Client: The target is the DUF2742 domain-containing protein from Nocardioides bruguierae.

Target sequence: MTNRTETERHSSLPAGGPGTPDEDDEVVVGPLRLRALRHAGPFWDGEGHLSDDVDVLRAWLGASRGLIEDALAWARAYQDLADDPGPAWRRRHWDQQQVLLRRLADEVSPGIEVEPALDEPPATPW

Starting nanobody, numbered sequentially along its chain: QVQLVETGGGLVQAGGSLRLSCAASGNILGILRMGWYRQAPGKQRELVAAIDFDGKTEYADSVQGRFTISRDNAKNAVYLQMNSLTPEDTAVYFCNAKRPGPYAGGADYSYWGQGTQVTVSS

The predicted pose of the binder on its target:
């Protein structure tokens, strides 16, 4: 199954019998990561960016609705900025990211690795 | 692979009741919505009832108040209780399961049972 074939609207119900599943079931690959980006949701893995639909994320990650909503809000806070927010805001946003990463590590389904939270920001933030 | 096994179809008199069952097995992680569709001869397959994993339901107008969908998460099964049946409910009923993929813009997966015949005689 390719991502392209399911991004367009399909309004008709098939008339045929049982559907044939695609050959591969998708799974989270490599560590789950959080990123603050202008035009994409915050959840990423080794294959790319994950859905920002709360119910999809709950099903695939096993994390609670509240945690997922907090991560989405964390990303939206960045996306809503009009201007550079300055270093104090960037540090607080980074601190919030680390809290979210620790919560994710506690909640995700077995077998999903989450990028480790850090105690100090890297020397070059980002 | 997801397999859906339907049971409970058959012949029933008008005004009667039937209960359909559909059990899902295999790789069921991420199935967020299950439901029933039906197809009468010469007609397109239509939604009858659906239920998401939070328990929210949707019904076709033609069955509202007569049919009830329910879900047993422990058994990965859904049920359709059909009351006050009429000959216009005669159709093959198909179980459906939907699994959204995890990636943004990615494909959803849809799985179908083989169908069970419901025949309502007058």
């Amino acid at each position: 199954m390719t991502n392209r074939t399911e991004t367009e609207r399909h309004s008709s119900l098939p008339a045929g019998g049982p559907g044939t599943p695609d050959e591969d079931d998708e799974v989270v690959v490599g560590p789950l990561r959080l990123r603050a980006l202008r035009h994409a949701g915050p959840f990423w893995d080794g294959e790319g960016h994950l859905s920002d639909d709360v119910d999809v994320l709950r099903a695939w990650l096993g994390a609670s609705r509240g945690l997922i909503e907090d991560a989405l809000a964390w990303a939206r806070a960045y996306q809503d900025l009009a201007d550079d927010p300055g270093p104090a805001w960037r540090r607080r946003h980074w601190d919030q990211q680390q809290v979210l990463l620790r919560r994710l590590a506690d909640e995700v389904s077995p077998g999903i690795e989450v990028e480790p939270a850090l105690d100090e920001p890297p020397a070059t933030p980002w | 692979q997801v397999q859906l096994v339907e049971t409970g179809g058959g012949l029933v008199q008008a005004g009667g009741s039937l209960r359909l069952s559909c059990a899902a097995s295999g790789n069921i992680l991420g199935i967020l919505r299950m439901g029933w569709y039906r197809q009468a001869p010469g007609k397109q397959r239509e939604l009858v009832a659906a239920i998401d994993f939070d328990g929210k339901t949707e019904y076709a107008d033609s069955v509202q108040g007569r049919f009830t969908i329910s879900r047993d998460n422990a058994k990965n099964a859904v049920y359709l209780q059909m009351n006050s049946l009429t000959p216009e409910d005669t159709a093959v009923y198909f179980c459906n399961a939907k699994r959204p993929g995890p990636y943004a813009g990615g494909a959803d997966y849809s799985y179908w049972g083989q169908g069970t015949q419901v025949t309502v005689s007058s």

Consultant: Every structure and every effect on binding discussed here is a computational prediction, not a measurement.

Client: What does F53V do to the nanobody?

Consultant: The variant is predicted to bind about as well as the starting design. F53, in CDR2, only grazes target D55 and R58, so there is probably little to lose. Valine makes no lasting contact, and the pose shifts. The starting design remains the parent sequence.

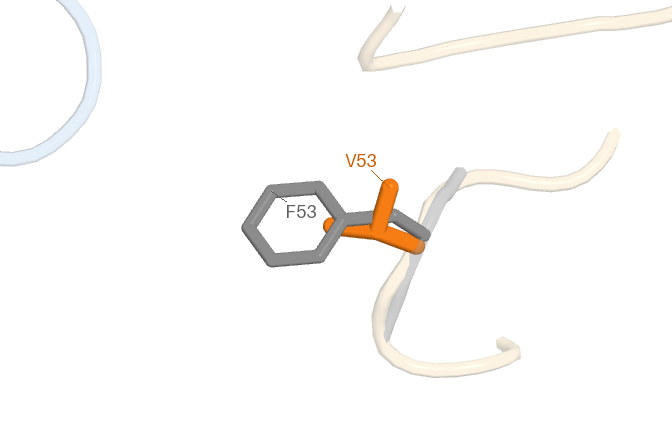
F53V, with the old binder laid onto the new pose, shows the old side chain in gray and the new in orange, while target residues, blue in close-ups, are too distant to be drawn. Here and below, any dashes link polar atoms that lie close in one sampled model; a bond that most other predictions lack is treated as absent in the text.

Client: What about L29F/G101Y/Y103W/Y109T?

Consultant: It is predicted to bind worse and is set aside. In the parent sequence, Y103 of CDR3 hydrogen-bonds to target D45 and lies against D45, E47, G48 and L50, while binder Y109 rests on target E26. Binder L29 and G101 make only faint contact. Larger aromatic groups may crowd the interface, but the variant has no reliable pose, and no single mutation can be blamed.

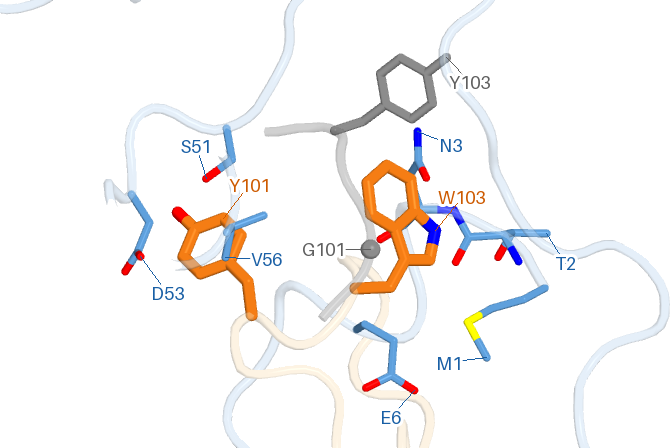
Y103W and G101Y, laid onto the parent's pose, with target residues including E6, S51, D53 and V56.

Client: How does L29R/P100A/A104P fare?

Consultant: This variant is expected to be a far stronger binder, and it becomes the parent sequence. In CDR1, L29 only brushes target A59, whereas R29 lies against target W60 and I112 and hydrogen-bonds to the backbone of P110. Arginine's long stem and polar tip plausibly suit that combination.

In CDR3, A100 gives up proline's packing on target V56 but keeps its backbone hydrogen bond to W60. Binder P104, which has no amide hydrogen to donate, loses alanine's backbone bond with target H49 but packs across H49, L50 and S51. The pose shifts, and binder G30 gains a backbone-to-backbone bond with target A59. The mutations arrive together, so their shares of the gain are unknown.

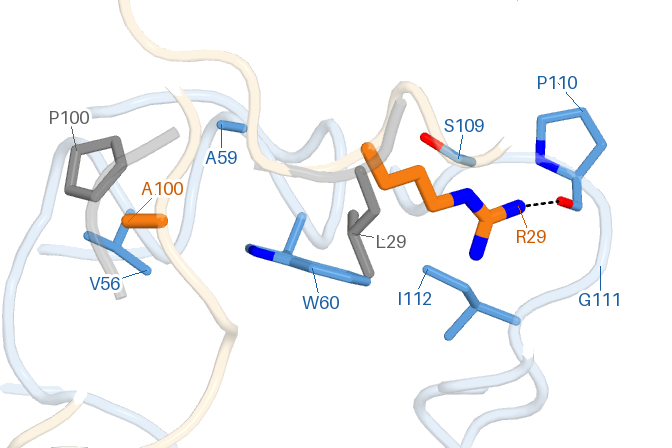
L29R and P100A, with the old binder laid onto the new pose, beside target V56, A59, W60, P110 and I112.

Client: And R99M on its own?

Consultant: It is predicted to bind far worse, so R99 stays. This CDR3 arginine rests against target W60, and with methionine the nanobody cannot be placed with confidence. Methionine is also long but has no charge, which suggests that arginine's flat, positive head matters, perhaps through attraction to the tryptophan ring or to this acidic target.

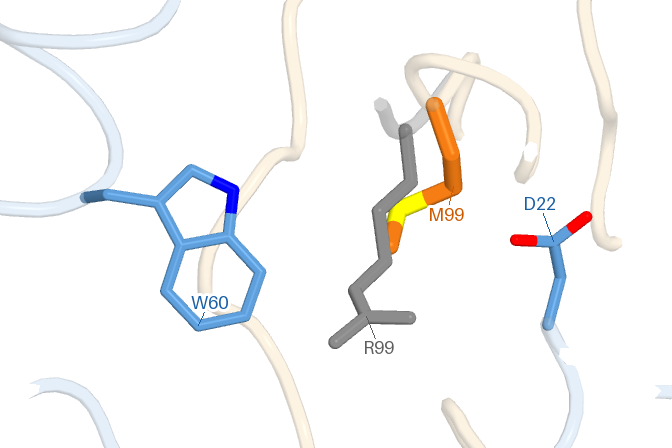
R99M, laid onto the parent's pose, with target D22 and W60.

Client: What does F53V do in this parent sequence?

Consultant: Here it is predicted to bind better, and it is carried forward. F53 now packs against target R58 and A59. V53 keeps the A59 contact and hydrogen-bonds to R58 through its own backbone. Elsewhere, binder Q1 gains a backbone bond to target D24, while binder G30 loses its bond with target A59. The same mutation is neutral in the starting design, so its value seems to depend on how closely CDR2 sits against the target.

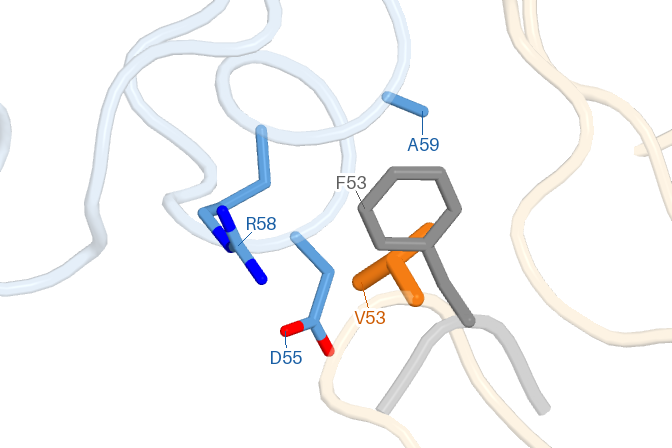
F53V beside target D55, R58 and A59.

Client: What comes of I28T/L32V/M34R/G101S?

Consultant: The variant is expected to be a stronger binder and takes over as the parent sequence. In CDR1, V32 keeps leucine's contact with target V56 but lets go of D55. Binder positions 28 and 34 have no stable contact before or after, and S101, like the glycine, only skims the target.

The bond between binder G30 and target A59 returns, and binder A100 settles onto target V56. Against that, the backbone bonds from binder Q1 and V53 disappear, and binder D52 comes near the similarly charged target D55. The loops may be better seated, but the contacts do not single out a cause.

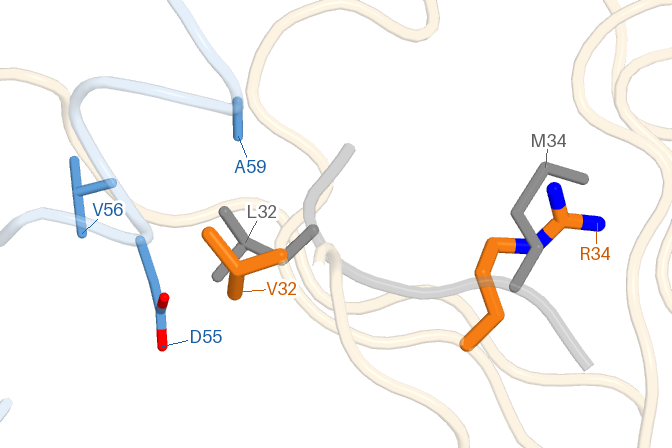
L32V and M34R with target D55, V56 and A59.

Client: What happens with G30L?

Consultant: It is predicted to bind far worse and is dropped. Binder G30 pairs its backbone with that of target A59, whereas leucine lies against target E26 and W60. The pose shifts, and although binder R29 gains a bond to the backbone of target W60, binder R99 and A100 lose their hold on that tryptophan. Binder Y103 also loses a bond to the backbone of target V27. The added side chain apparently makes its contacts by displacing more valuable ones.

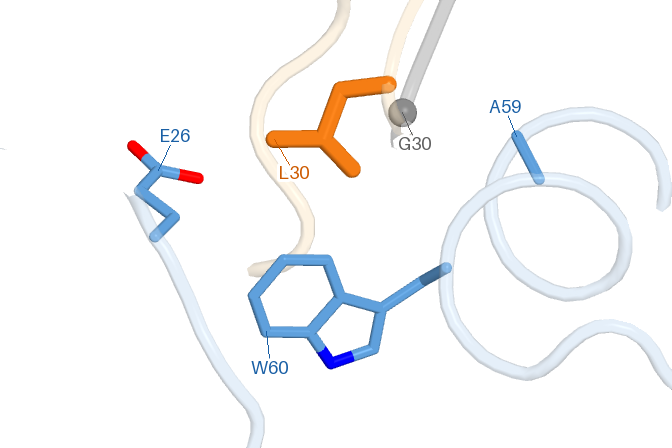
G30L next to target E26, A59 and W60.

Client: And G30S/G105L/S110R?

Consultant: This is expected to be a much weaker binder, so the parent sequence stands. In the parent, binder G30 bonds with target A59 and binder S110 with target E6, while binder G105 has no settled partner. No dependable pose emerges for the variant. Even serine may be too large at position 30, but either CDR3 mutation could also be responsible.

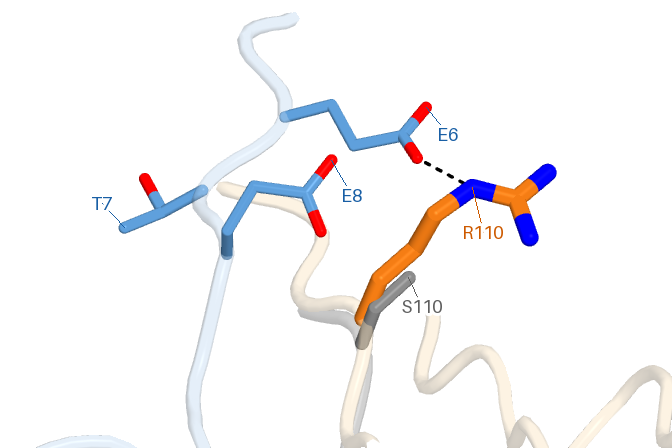
S110R with target E6, T7 and E8.

Client: How about S101P/P102R/A107S/S110T, all in CDR3?

Consultant: The variant is predicted to bind worse and is not kept. Binder P102 sits against target E26 and W60 and shares a backbone bond with S51. R102 keeps the W60 and S51 interactions and adds hydrogen bonds to the backbones of target D25 and V27. However, the pose moves, T110 lacks serine's bond to target E6, and binder Y103 loses its bond to target V27. Binder positions 101 and 107 contribute little contact either way. The new bonds may not repay those losses or a change in loop shape from moving the proline.

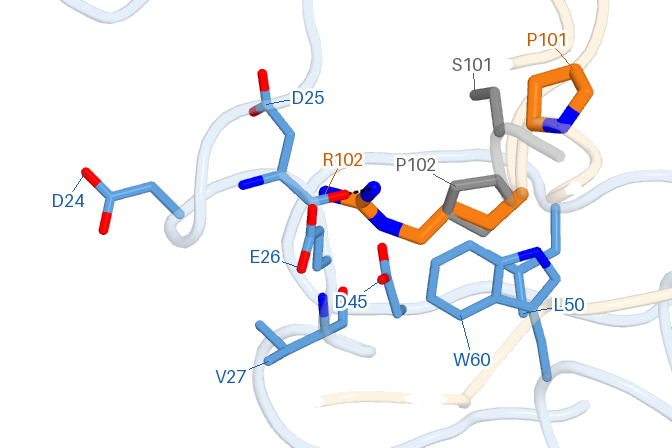
P102R and S101P among target D25, E26, V27, L50 and W60.

Client: What is the effect of R29L/R99Q/Y103F/Y109E?

Consultant: It is predicted to bind far worse, and none of it is retained. With no trustworthy pose, only the old contacts offer clues. The variant removes both binder arginines that lie on target W60, along with the Y103 hydroxyl that presumably bonds to target D45. It also puts a negative charge where binder Y109 meets target T7 and E26. Given R99M, losing R99 could be enough, although it is not isolated here.

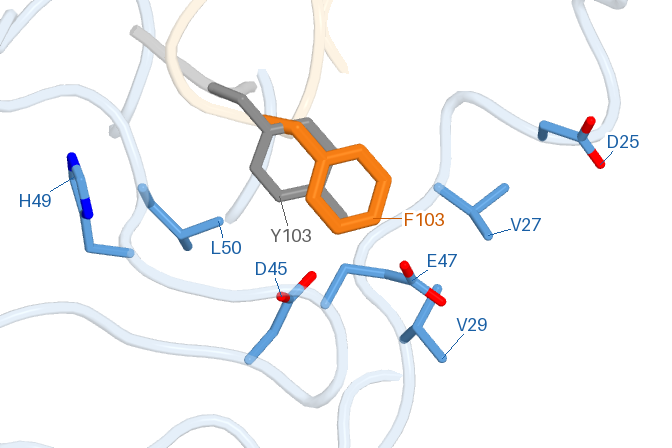
Y103F, laid onto the parent's pose, with target V27, D45, E47 and L50.

Client: What about R29K/D54N/D108N?

Consultant: Predicted binding is about the same, and the parent sequence is unchanged. Like arginine, K29 lies on target W60 and bonds to the P110 backbone, though it misses I112. In CDR2, D54 forms salt bridges with target R58 and R65 but sits near the target's negative D55. N54 instead hydrogen-bonds to target D55 and R58, so lost attraction and relieved repulsion may offset each other. Binder position 108 gives up only a faint touch on target T7.

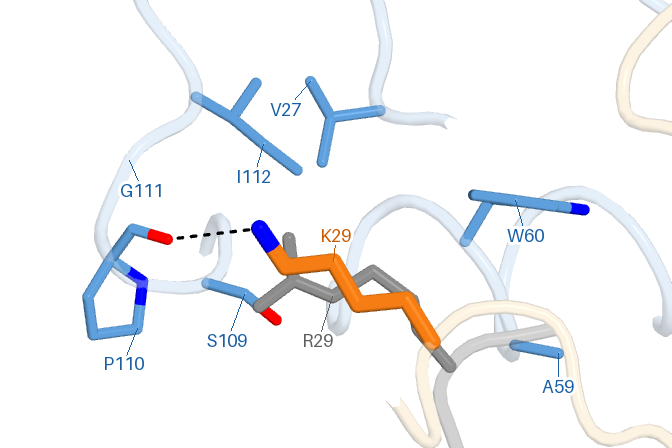
R29K beside target W60, P110 and I112.

Client: How does S101N/P104I/D108P/Y109H compare?

Consultant: It is expected to be a weaker binder and is left behind. I104 regains a backbone bond with target H49 and still packs there, but lacks proline's reach to L50 and S51. H109 loses tyrosine's contacts with target T7 and E26, while binder positions 101 and 108 stay marginal. The pose shifts, and reduced packing along CDR3 is a plausible cause of the decline.

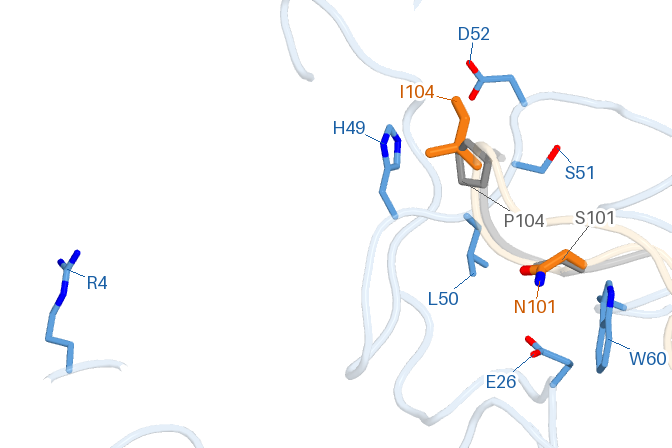
P104I and S101N with target E26, H49, L50, S51 and W60.

Client: And G30Q/D54I/D108N?

Consultant: This variant is predicted to bind much worse and is discarded. Its pose is too uncertain to read new contacts from. Isoleucine cannot form the salt bridges of binder D54 with target R58 and R65, and glutamine adds bulk where binder G30 meets target A59. Crowding would fit the other variants at position 30, but the effects cannot be separated here.

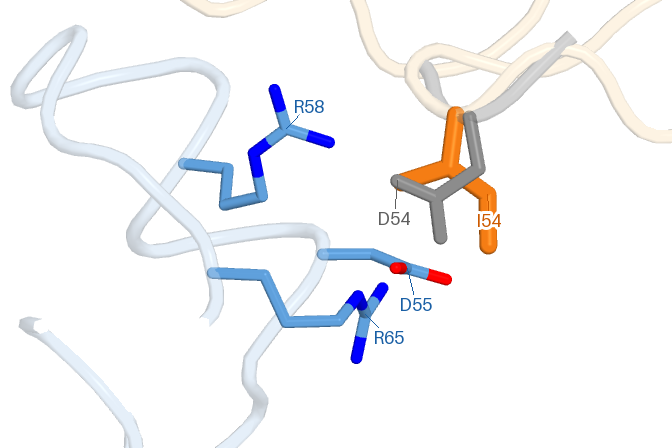
D54I, laid onto the parent's pose, with target D55, R58 and R65.

Client: What does Y103R/D108L/Y109K do?

Consultant: It is expected to bind about as well as the parent sequence, which stays in place. R103 keeps the bond to the backbone of target V27 and exchanges tyrosine's packing for salt bridges with target D45 and E47. In a shifted pose, K109 leaves target T7 and E26 to lie against E23 and bond to its backbone, while binder L108 has no stable contact. These acidic parts of the target seem to accept positive side chains in place of the tyrosines.

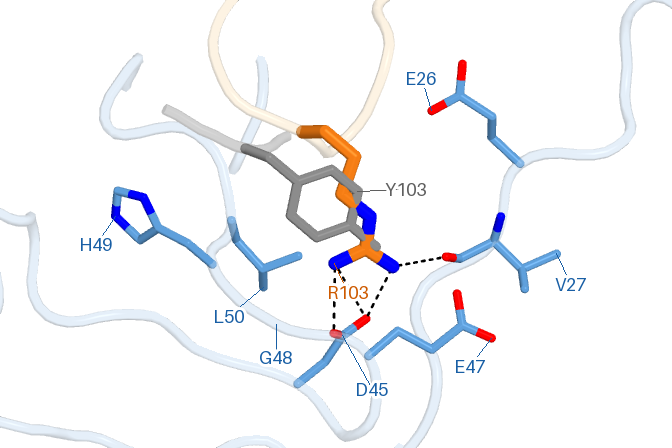
Y103R among target V27, D45, E47 and L50.

Client: How does R99H/S101I/P104Y fare?

Consultant: The variant is expected to be a far weaker binder, and the parent sequence is retained. In the parent, binder R99 rests on target W60, binder P104 spans target H49, L50 and S51, and binder S101 hardly makes contact. The variant has no credible pose to compare. Its decline matches the other variants lacking R99, though extra bulk at 101 or 104 may also disturb CDR3.

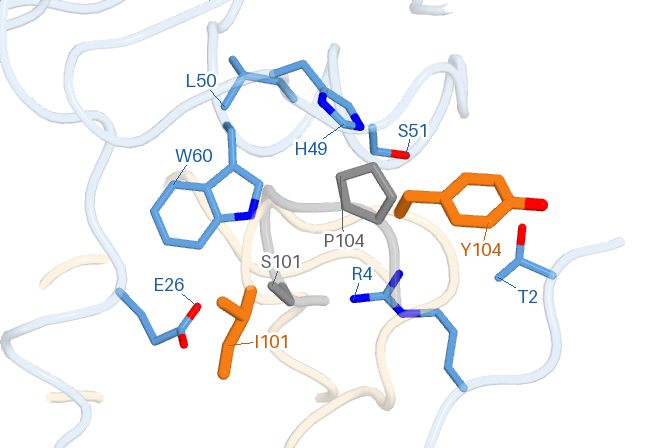
P104Y and S101I, laid onto the parent's pose, with target E26, H49, L50, S51 and W60.

Client: What about D54I alone?

Consultant: It is predicted to bind worse, so D54 is kept. Isoleucine only brushes target D55 and R58, and the salt bridges with R58 and R65 are gone. Target D55 no longer has the binder's negative charges at 52 and 54 close by, but that relief apparently falls short. Since the variant containing N54 holds level, the position seems to need polar bonding more than charge itself. The loss is smaller than with G30Q/D54I/D108N, which casts further suspicion on G30Q.

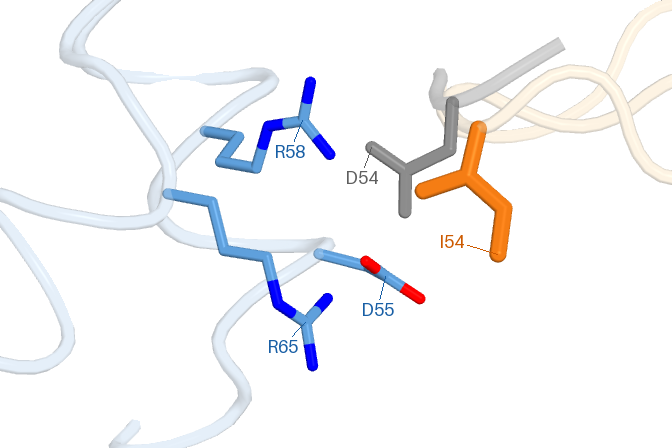
D54I beside target D55, R58 and R65.

Client: Which design comes out best overall?

Consultant: The one combining L29R/P100A/A104P, F53V and I28T/L32V/M34R/G101S. It is predicted to bind far better than the starting design, with a confidently modelled interface.

Final sequence: QVQLVETGGGLVQAGGSLRLSCAASGNTRGIVRRGWYRQAPGKQRELVAAIDVDGKTEYADSVQGRFTISRDNAKNAVYLQMNSLTPEDTAVYFCNAKRASPYPGGADYSYWGQGTQVTVSS

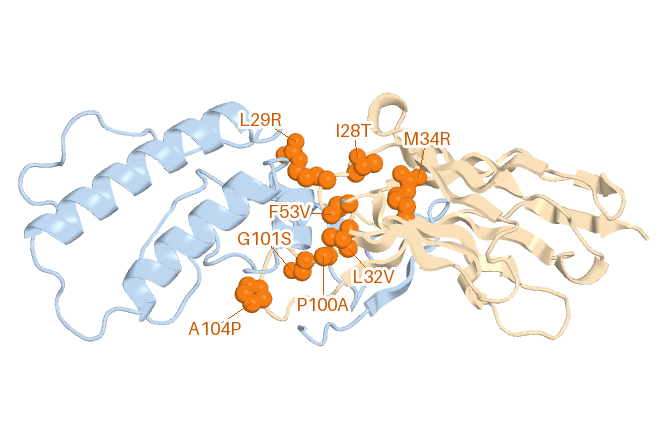
The whole final complex, with the target pale blue, the binder pale orange and the side chains that differ from the start as orange spheres.

Client: What does this target want from a binder?

Consultant: The predictions favor surrounding target W60 with binder R29, R99, A100 and P102. Arginine at 99 and glycine at 30 have the clearest support, since a single mutation at either makes predicted binding far worse. Position 29 seems to suit a long, positive side chain, whether arginine or lysine.

Along CDR3, the predictions favor proline at 104, packed on target H49 to S51, and tyrosines or positive residues at 103 and 109, facing acidic target residues, though that evidence comes from combined mutations. In CDR2 they favor valine over phenylalanine at 53 once the loop meets the target, and a polar side chain at 54 that can bond to target R58. What they argue against is replacing R99, adding a side chain at 30 or making 54 hydrophobic.